Stepwise mutation of a nanobody against CbiX

The target is the cobalamin biosynthesis protein CbiX from Hydrogenophilus, or possibly one domain of it.

Target sequence: MTATNHTAPHPEPTPRRALVLFAHGARNPEWAEPLRYAQSVLSERLPDHTVTVAFLEFLSPTLTEAVMELAPTHSEIVIVPWFVAEGGHLQRDLPQLVNNLATRYPAVQFSCFPPIGTLEPVIRAIADAVVATLSAS

Starting nanobody, numbered sequentially rather than by an antibody scheme: QVQLVESGGGLVQAGGTLKLSCAASGSISSANFFAWYRQAPGKQRELVASISNDDHTNYADSVKGRFTISKDNAENTLYLRMNSLKPEDTAVYYCKAVKFAGGSVSKYWGQGTQVTVSS

All structures and outcomes described here are computed predictions, and none has been tested experimentally.

1. The first step makes the mutations F33→E/S52→Y/H56→L in the starting design, which serves as the baseline. In CDR1, F33 lies against target E33, R36 and Y37; in CDR2, S52 grazes target S40, and H56 meets target S40, S43 and E44. The variant is predicted to bind worse and is set aside. Y52 covers target R36, Y37 and S40, and L56 meets target Q39 and S40, but the new glutamate sits near target E33. Binder D61 and K107 gain polar contacts, while framework Y37 and L47 lose contacts. Replacing an aromatic ring with a repelling charge is a plausible cause, although no mutation is isolated.

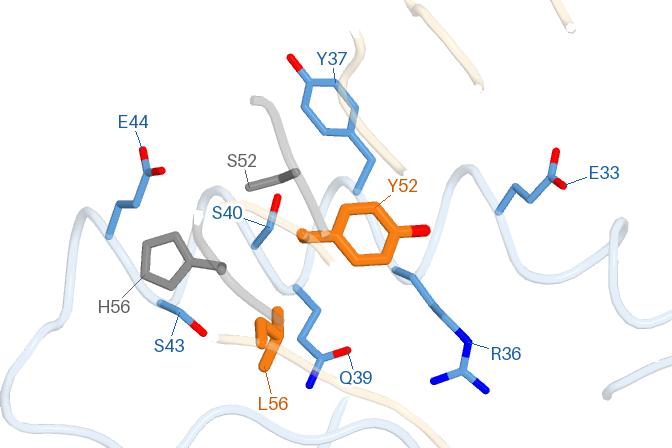
H56→L and S52→Y near target R36, Y37, Q39 and S40, with old side chains in gray, new ones in orange and target residues in blue. Here and below, any dashes link polar atoms that lie close in one sampled model; the description keeps to bonds found in a majority of the models.

2. S52→M alone lengthens the serine that lightly touches target S40. The mutation is predicted to be deleterious, and serine stays. Methionine reaches target Y37 as well as S40, so added contact is not enough here. The position may suit a small polar group better than a bulky one.

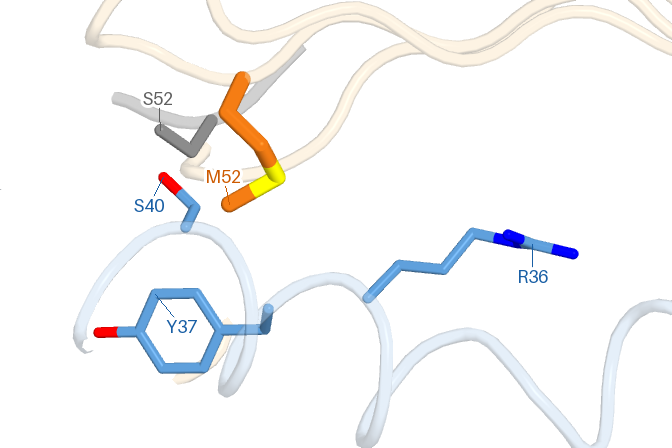
S52→M beside target R36, Y37 and S40.

3. S52→G/H56→M/F100→Y alters the two CDR2 residues near target S40, together with the CDR3 phenylalanine that rests on target E33, P34 and Y37. By the model, this variant is far less likely to bind, and the baseline is unchanged. It cannot be placed reliably on the target, so there are no new contacts to show which mutation is responsible.

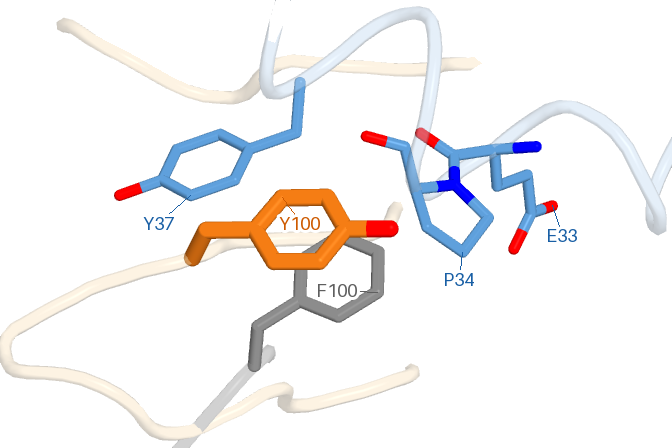
F100→Y with target E33, P34 and Y37.

4. H56→T puts a small polar residue in place of the histidine lying along target S40, S43 and E44. The change is predicted to be neutral and is not adopted. Threonine touches target Q39 and S40, while binder D54 gains contact with target S40, and binder N58 with target R36 and Q39. These gains may offset the loss of the ring.

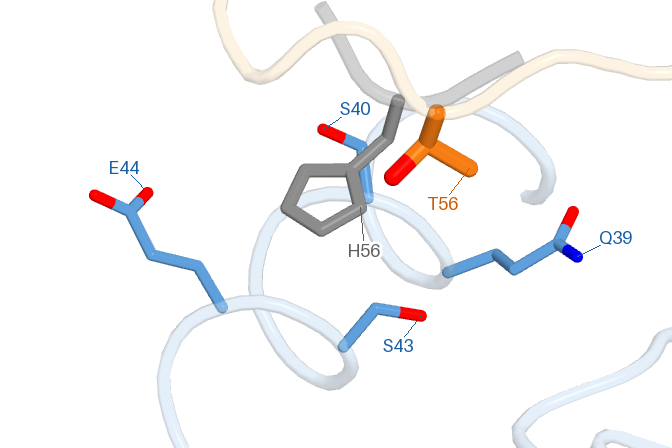
H56→T near target Q39, S40, S43 and E44.

5. S50→L/F100→Y enlarges a CDR2 serine at the edge of target R36 and again adds a hydroxyl to the ring facing target E33, P34 and Y37. The pair is predicted to be severely damaging and is discarded. No dependable binding geometry emerges. F100→Y is shared with step 3, which suggests that its site accommodates a hydroxyl poorly, but the accompanying mutations could account for either result.

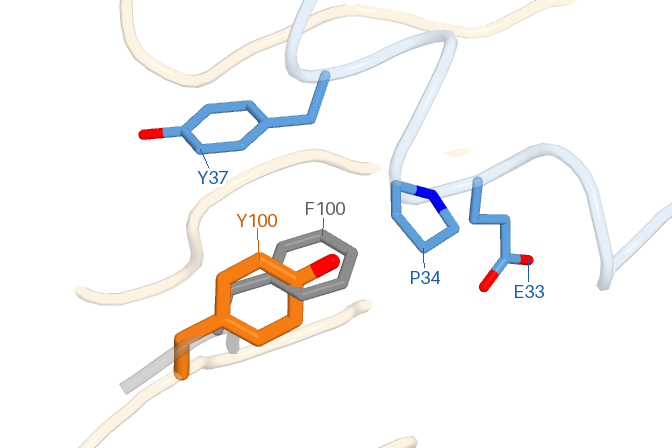
F100→Y, overlaid on the baseline pose, with target E33, P34 and Y37.

6. H56→T/N58→Y/K96→H repeats the threonine substitution near target S40 and changes two further residues. N58 in CDR2 only brushes target R36, whereas K96 in CDR3 forms salt bridges with target E30 and E33. The combination is predicted to be advantageous and becomes the baseline. T56 meets target Q39 and S40, Y58 lies against target R36, and H96 hydrogen-bonds to target E33. Binder K107 now pairs with target E30, and binder D54 touches target S40. Since H56→T alone is neutral, the gain probably involves the other mutations, perhaps through an aromatic face against arginine or a rearrangement around the glutamates.

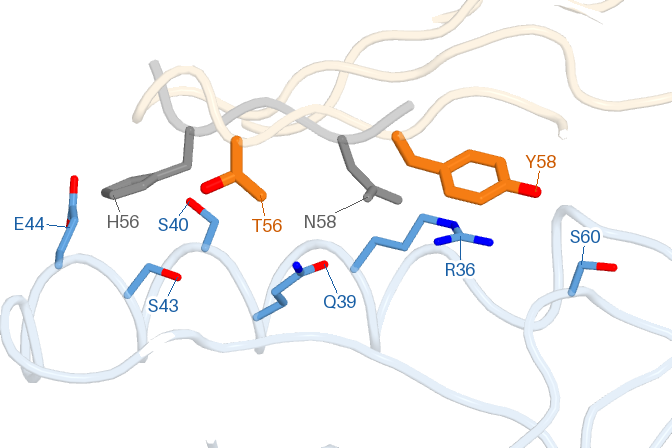
H56→T and N58→Y with target R36, Q39 and S40 among the surrounding residues.

7. N32→H replaces a CDR1 asparagine in contact with target Y37. The mutation is predicted to be tolerated, with no clear gain, so the baseline keeps asparagine. Histidine touches the same tyrosine and finds no further partner, which may explain why the two are interchangeable.

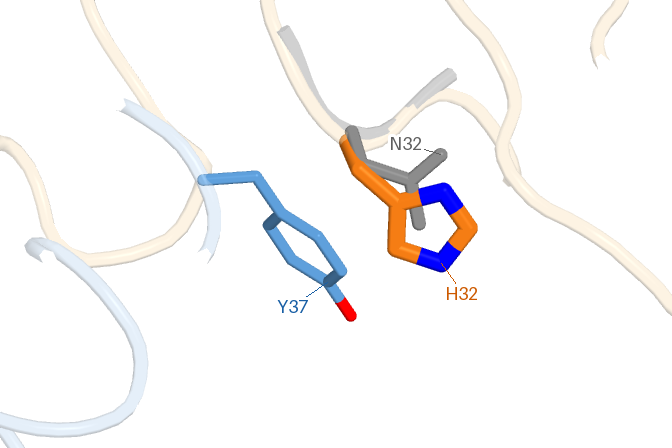
N32→H next to target Y37.

8. V98→L adds one carbon to a CDR3 residue that scarcely reaches target E33. The variant is predicted to bind much worse and is dropped. Leucine now presses against target E33, and binder F100 loses its contact with that residue. A larger nonpolar group may crowd the glutamate and disturb the nearby ring, though the contacts only partly explain so large an effect.

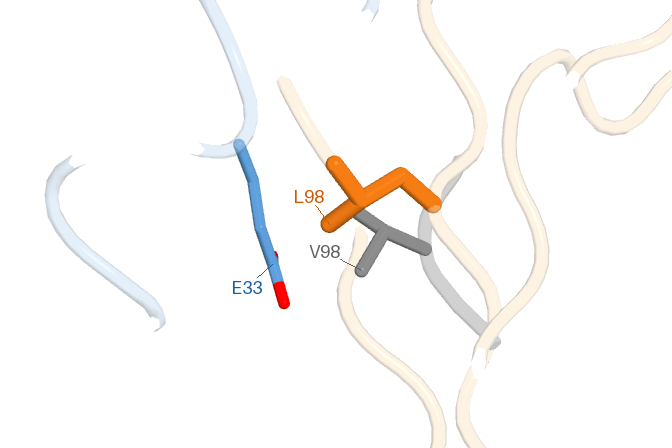
V98→L beside target E33.

9. F33→D substitutes a short acid for the ring that contacts target E33 and R36 in this baseline. It is predicted to be strongly deleterious, and phenylalanine is retained. The model finds no convincing placement for the variant. As with glutamate in step 1, the likely cost is the loss of aromatic surface combined with a negative charge near target E33.

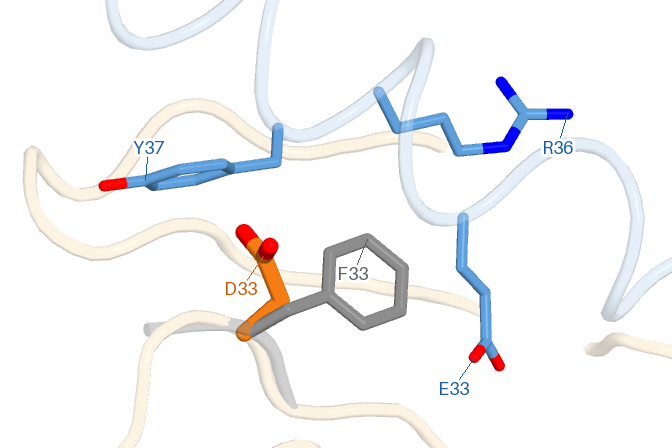
F33→D, superimposed on the baseline pose, with target E33, R36 and Y37.

10. D54→Q changes a CDR2 aspartate that touches and hydrogen-bonds to target S40 and also lies close to the like charge of target E44. The variant is more likely to bind, by the model, and is carried forward. Glutamine rests against target E44. Relief of repulsion by a neutral amide probably outweighs the lost hydrogen bond.

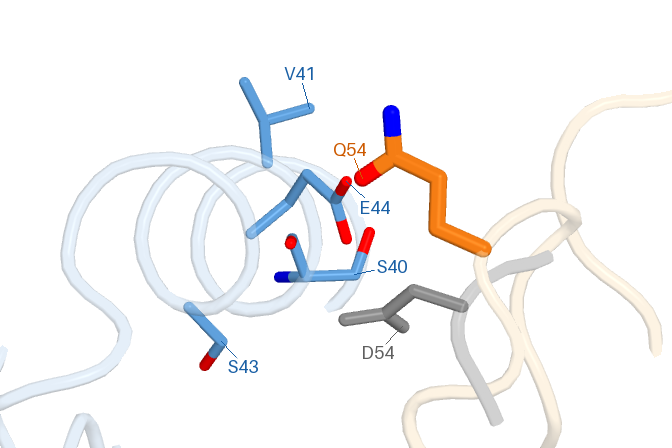
D54→Q near target S40, V41, S43 and E44.

11. T56→S/H96→K removes a methyl group from the residue touching target S40 and restores lysine where histidine hydrogen-bonds to target E33. The pair is predicted to be damaging and is not kept. S56 still meets target S40, and K96 regains its salt bridges to target E30 and E33, but binder K107 loses its bridge to target E30. The two lysines may compete for one acidic patch, although a cost from the missing methyl cannot be excluded.

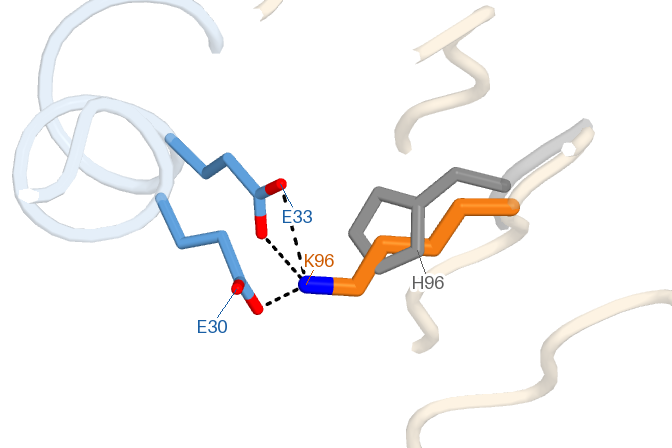
H96→K with target E30 and E33.

12. N32→H/G102→L changes the asparagine that now both touches and hydrogen-bonds to target Y37, along with a CDR3 glycine that has no consistent partner in the baseline. The pair is predicted to be beneficial, and both mutations enter the baseline. H32 stays against target Y37 without the hydrogen bond, while L102 reaches target A132 and T133. Because N32→H is neutral on the earlier baseline of step 7, leucine is the likelier source of the gain, probably by covering nonpolar surface on the helix near the target's C-terminus.

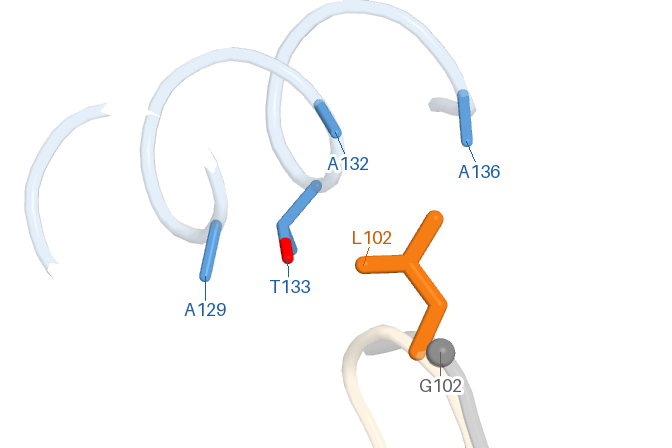
G102→L near target A129, A132, T133 and A136.

13. Y58→W/G103→S enlarges the ring lying on target R36 and adds a side chain to a CDR3 glycine that skims target T133. By the model, the variant is less likely to bind, so the baseline stands. W58 keeps the arginine contact, and S103 touches target T133, which binder L102 no longer does. Serine may displace the leucine, but the larger ring could also contribute.

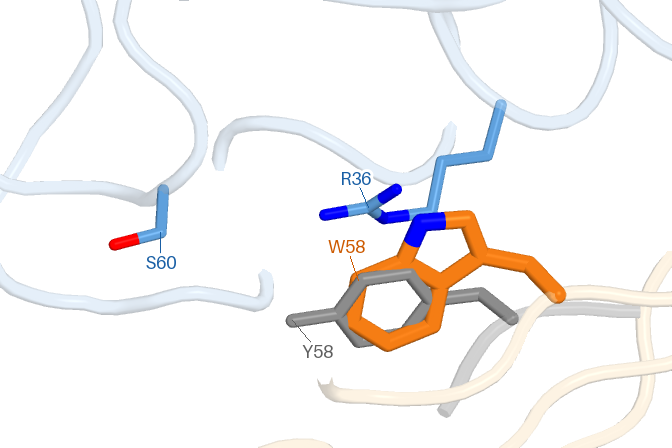
Y58→W with target R36 and S60.

14. F33→Y adds a hydroxyl to the CDR1 ring facing target E33 and R36. The mutation is predicted to be neutral and is not taken forward. Tyrosine keeps both contacts. Set beside the acidic replacements in steps 1 and 9, this suggests that the aromatic ring is the important feature.

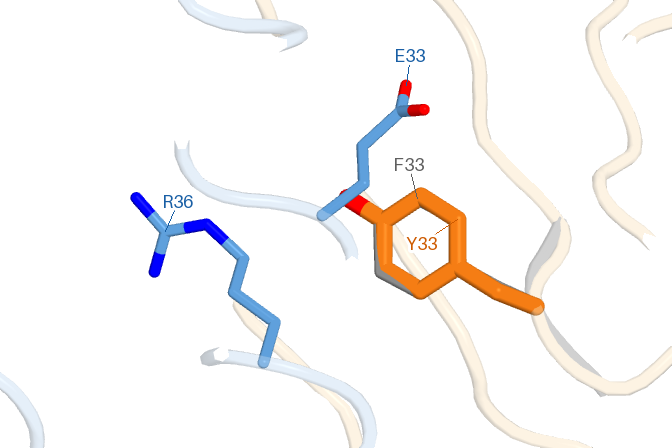
F33→Y beside target E33 and R36.

15. S52→L/Q54→W/Y58→D alters CDR2, where S52 now hydrogen-bonds to target S40, Q54 touches target E44 and Y58 lies against target R36. The variant is predicted to bind far worse and is rejected. Its position on the target is too uncertain to assign contacts. Losing the serine hydroxyl would be consistent with step 2, but added bulk at position 54 or removal of the ring at position 58 may matter as much.

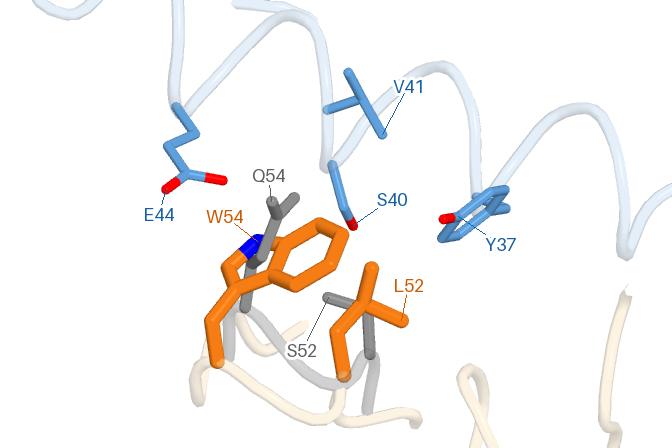
Q54→W and S52→L with target Y37, S40, V41 and E44.

16. Q54→Y/G103→Y places tyrosines at the glutamine touching target E44 and the glycine in marginal contact with target T133. The pair is predicted to be deleterious, leaving the baseline as it is. Y54 spreads over target Y37, S40, V41 and E44, and Y103 over target A132, T133 and A136, while binder L102 loses contact with target A132 and T133. As in step 13, a side chain at position 103 may dislodge the leucine, although neither step tests this separately.

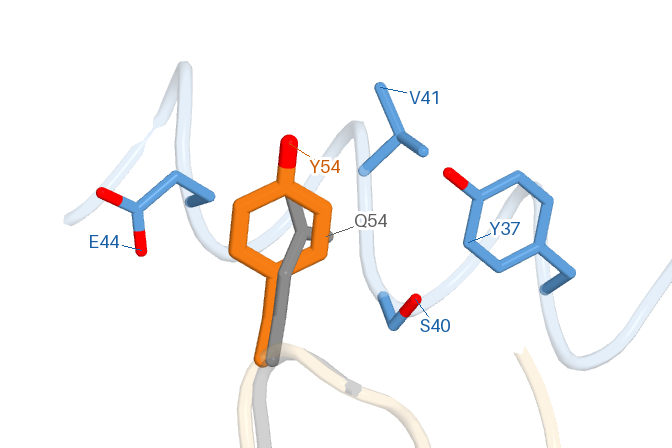
Q54→Y near target Y37, S40, V41 and E44.

The best design overall is the baseline reached in step 12, which carries N32→H/D54→Q/H56→T/N58→Y/K96→H/G102→L. It is predicted to bind far better than the starting nanobody, and its interface is modelled with confidence.

Final sequence: QVQLVESGGGLVQAGGTLKLSCAASGSISSAHFFAWYRQAPGKQRELVASISNQDTTYYADSVKGRFTISKDNAENTLYLRMNSLKPEDTAVYYCHAVKFALGSVSKYWGQGTQVTVSS

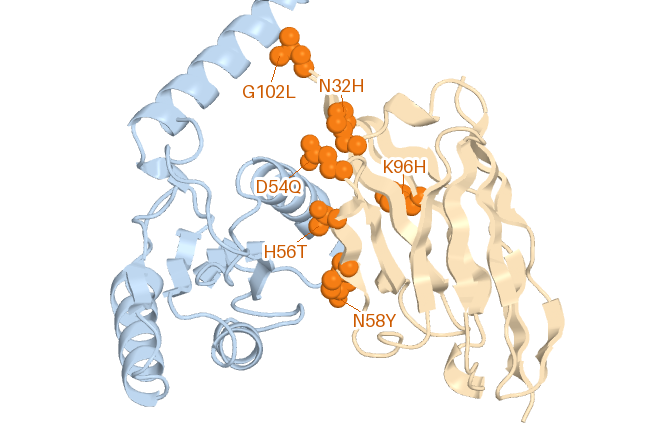
The final complex, with the target in pale blue, the binder in pale orange and side chains that differ from the start as orange spheres.

The predictions favor a binder that follows the target's helical surface from P29 to E44 and covers its middle with aromatic rings. Binder F33, for which tyrosine also serves, meets target E33 and R36; Y58 lies on target R36; and F100 meets target P34 and Y37. Binder position 32 accepts asparagine or histidine against target Y37. The framework also takes part, with binder Y37, L47 and W109 gathered around target P29 and E30.

Near the target's glutamates, the favored partners are basic or neutral polar residues. Binder R45 pairs with target E30, K107 with target E30 and E33, and H96 hydrogen-bonds to target E33, while uncharged Q54 faces target E44. Around target S40, small polar residues fit the model well, with serine preferred at binder position 52 and threonine sufficient at 56. Leucine at binder position 102 extends the interface to target A132 and T133, and appears best placed when position 103 remains glycine.

The predictions argue against acids at binder positions 33 and 54 and against larger side chains at 52 and 98. Tyrosine at 100, a return to lysine at 96 and side chains at 103 are also suspect, though each is seen only in combination. Several variants add contacts yet are predicted to bind worse, so a new contact seems most useful when it leaves its neighbors' interactions intact.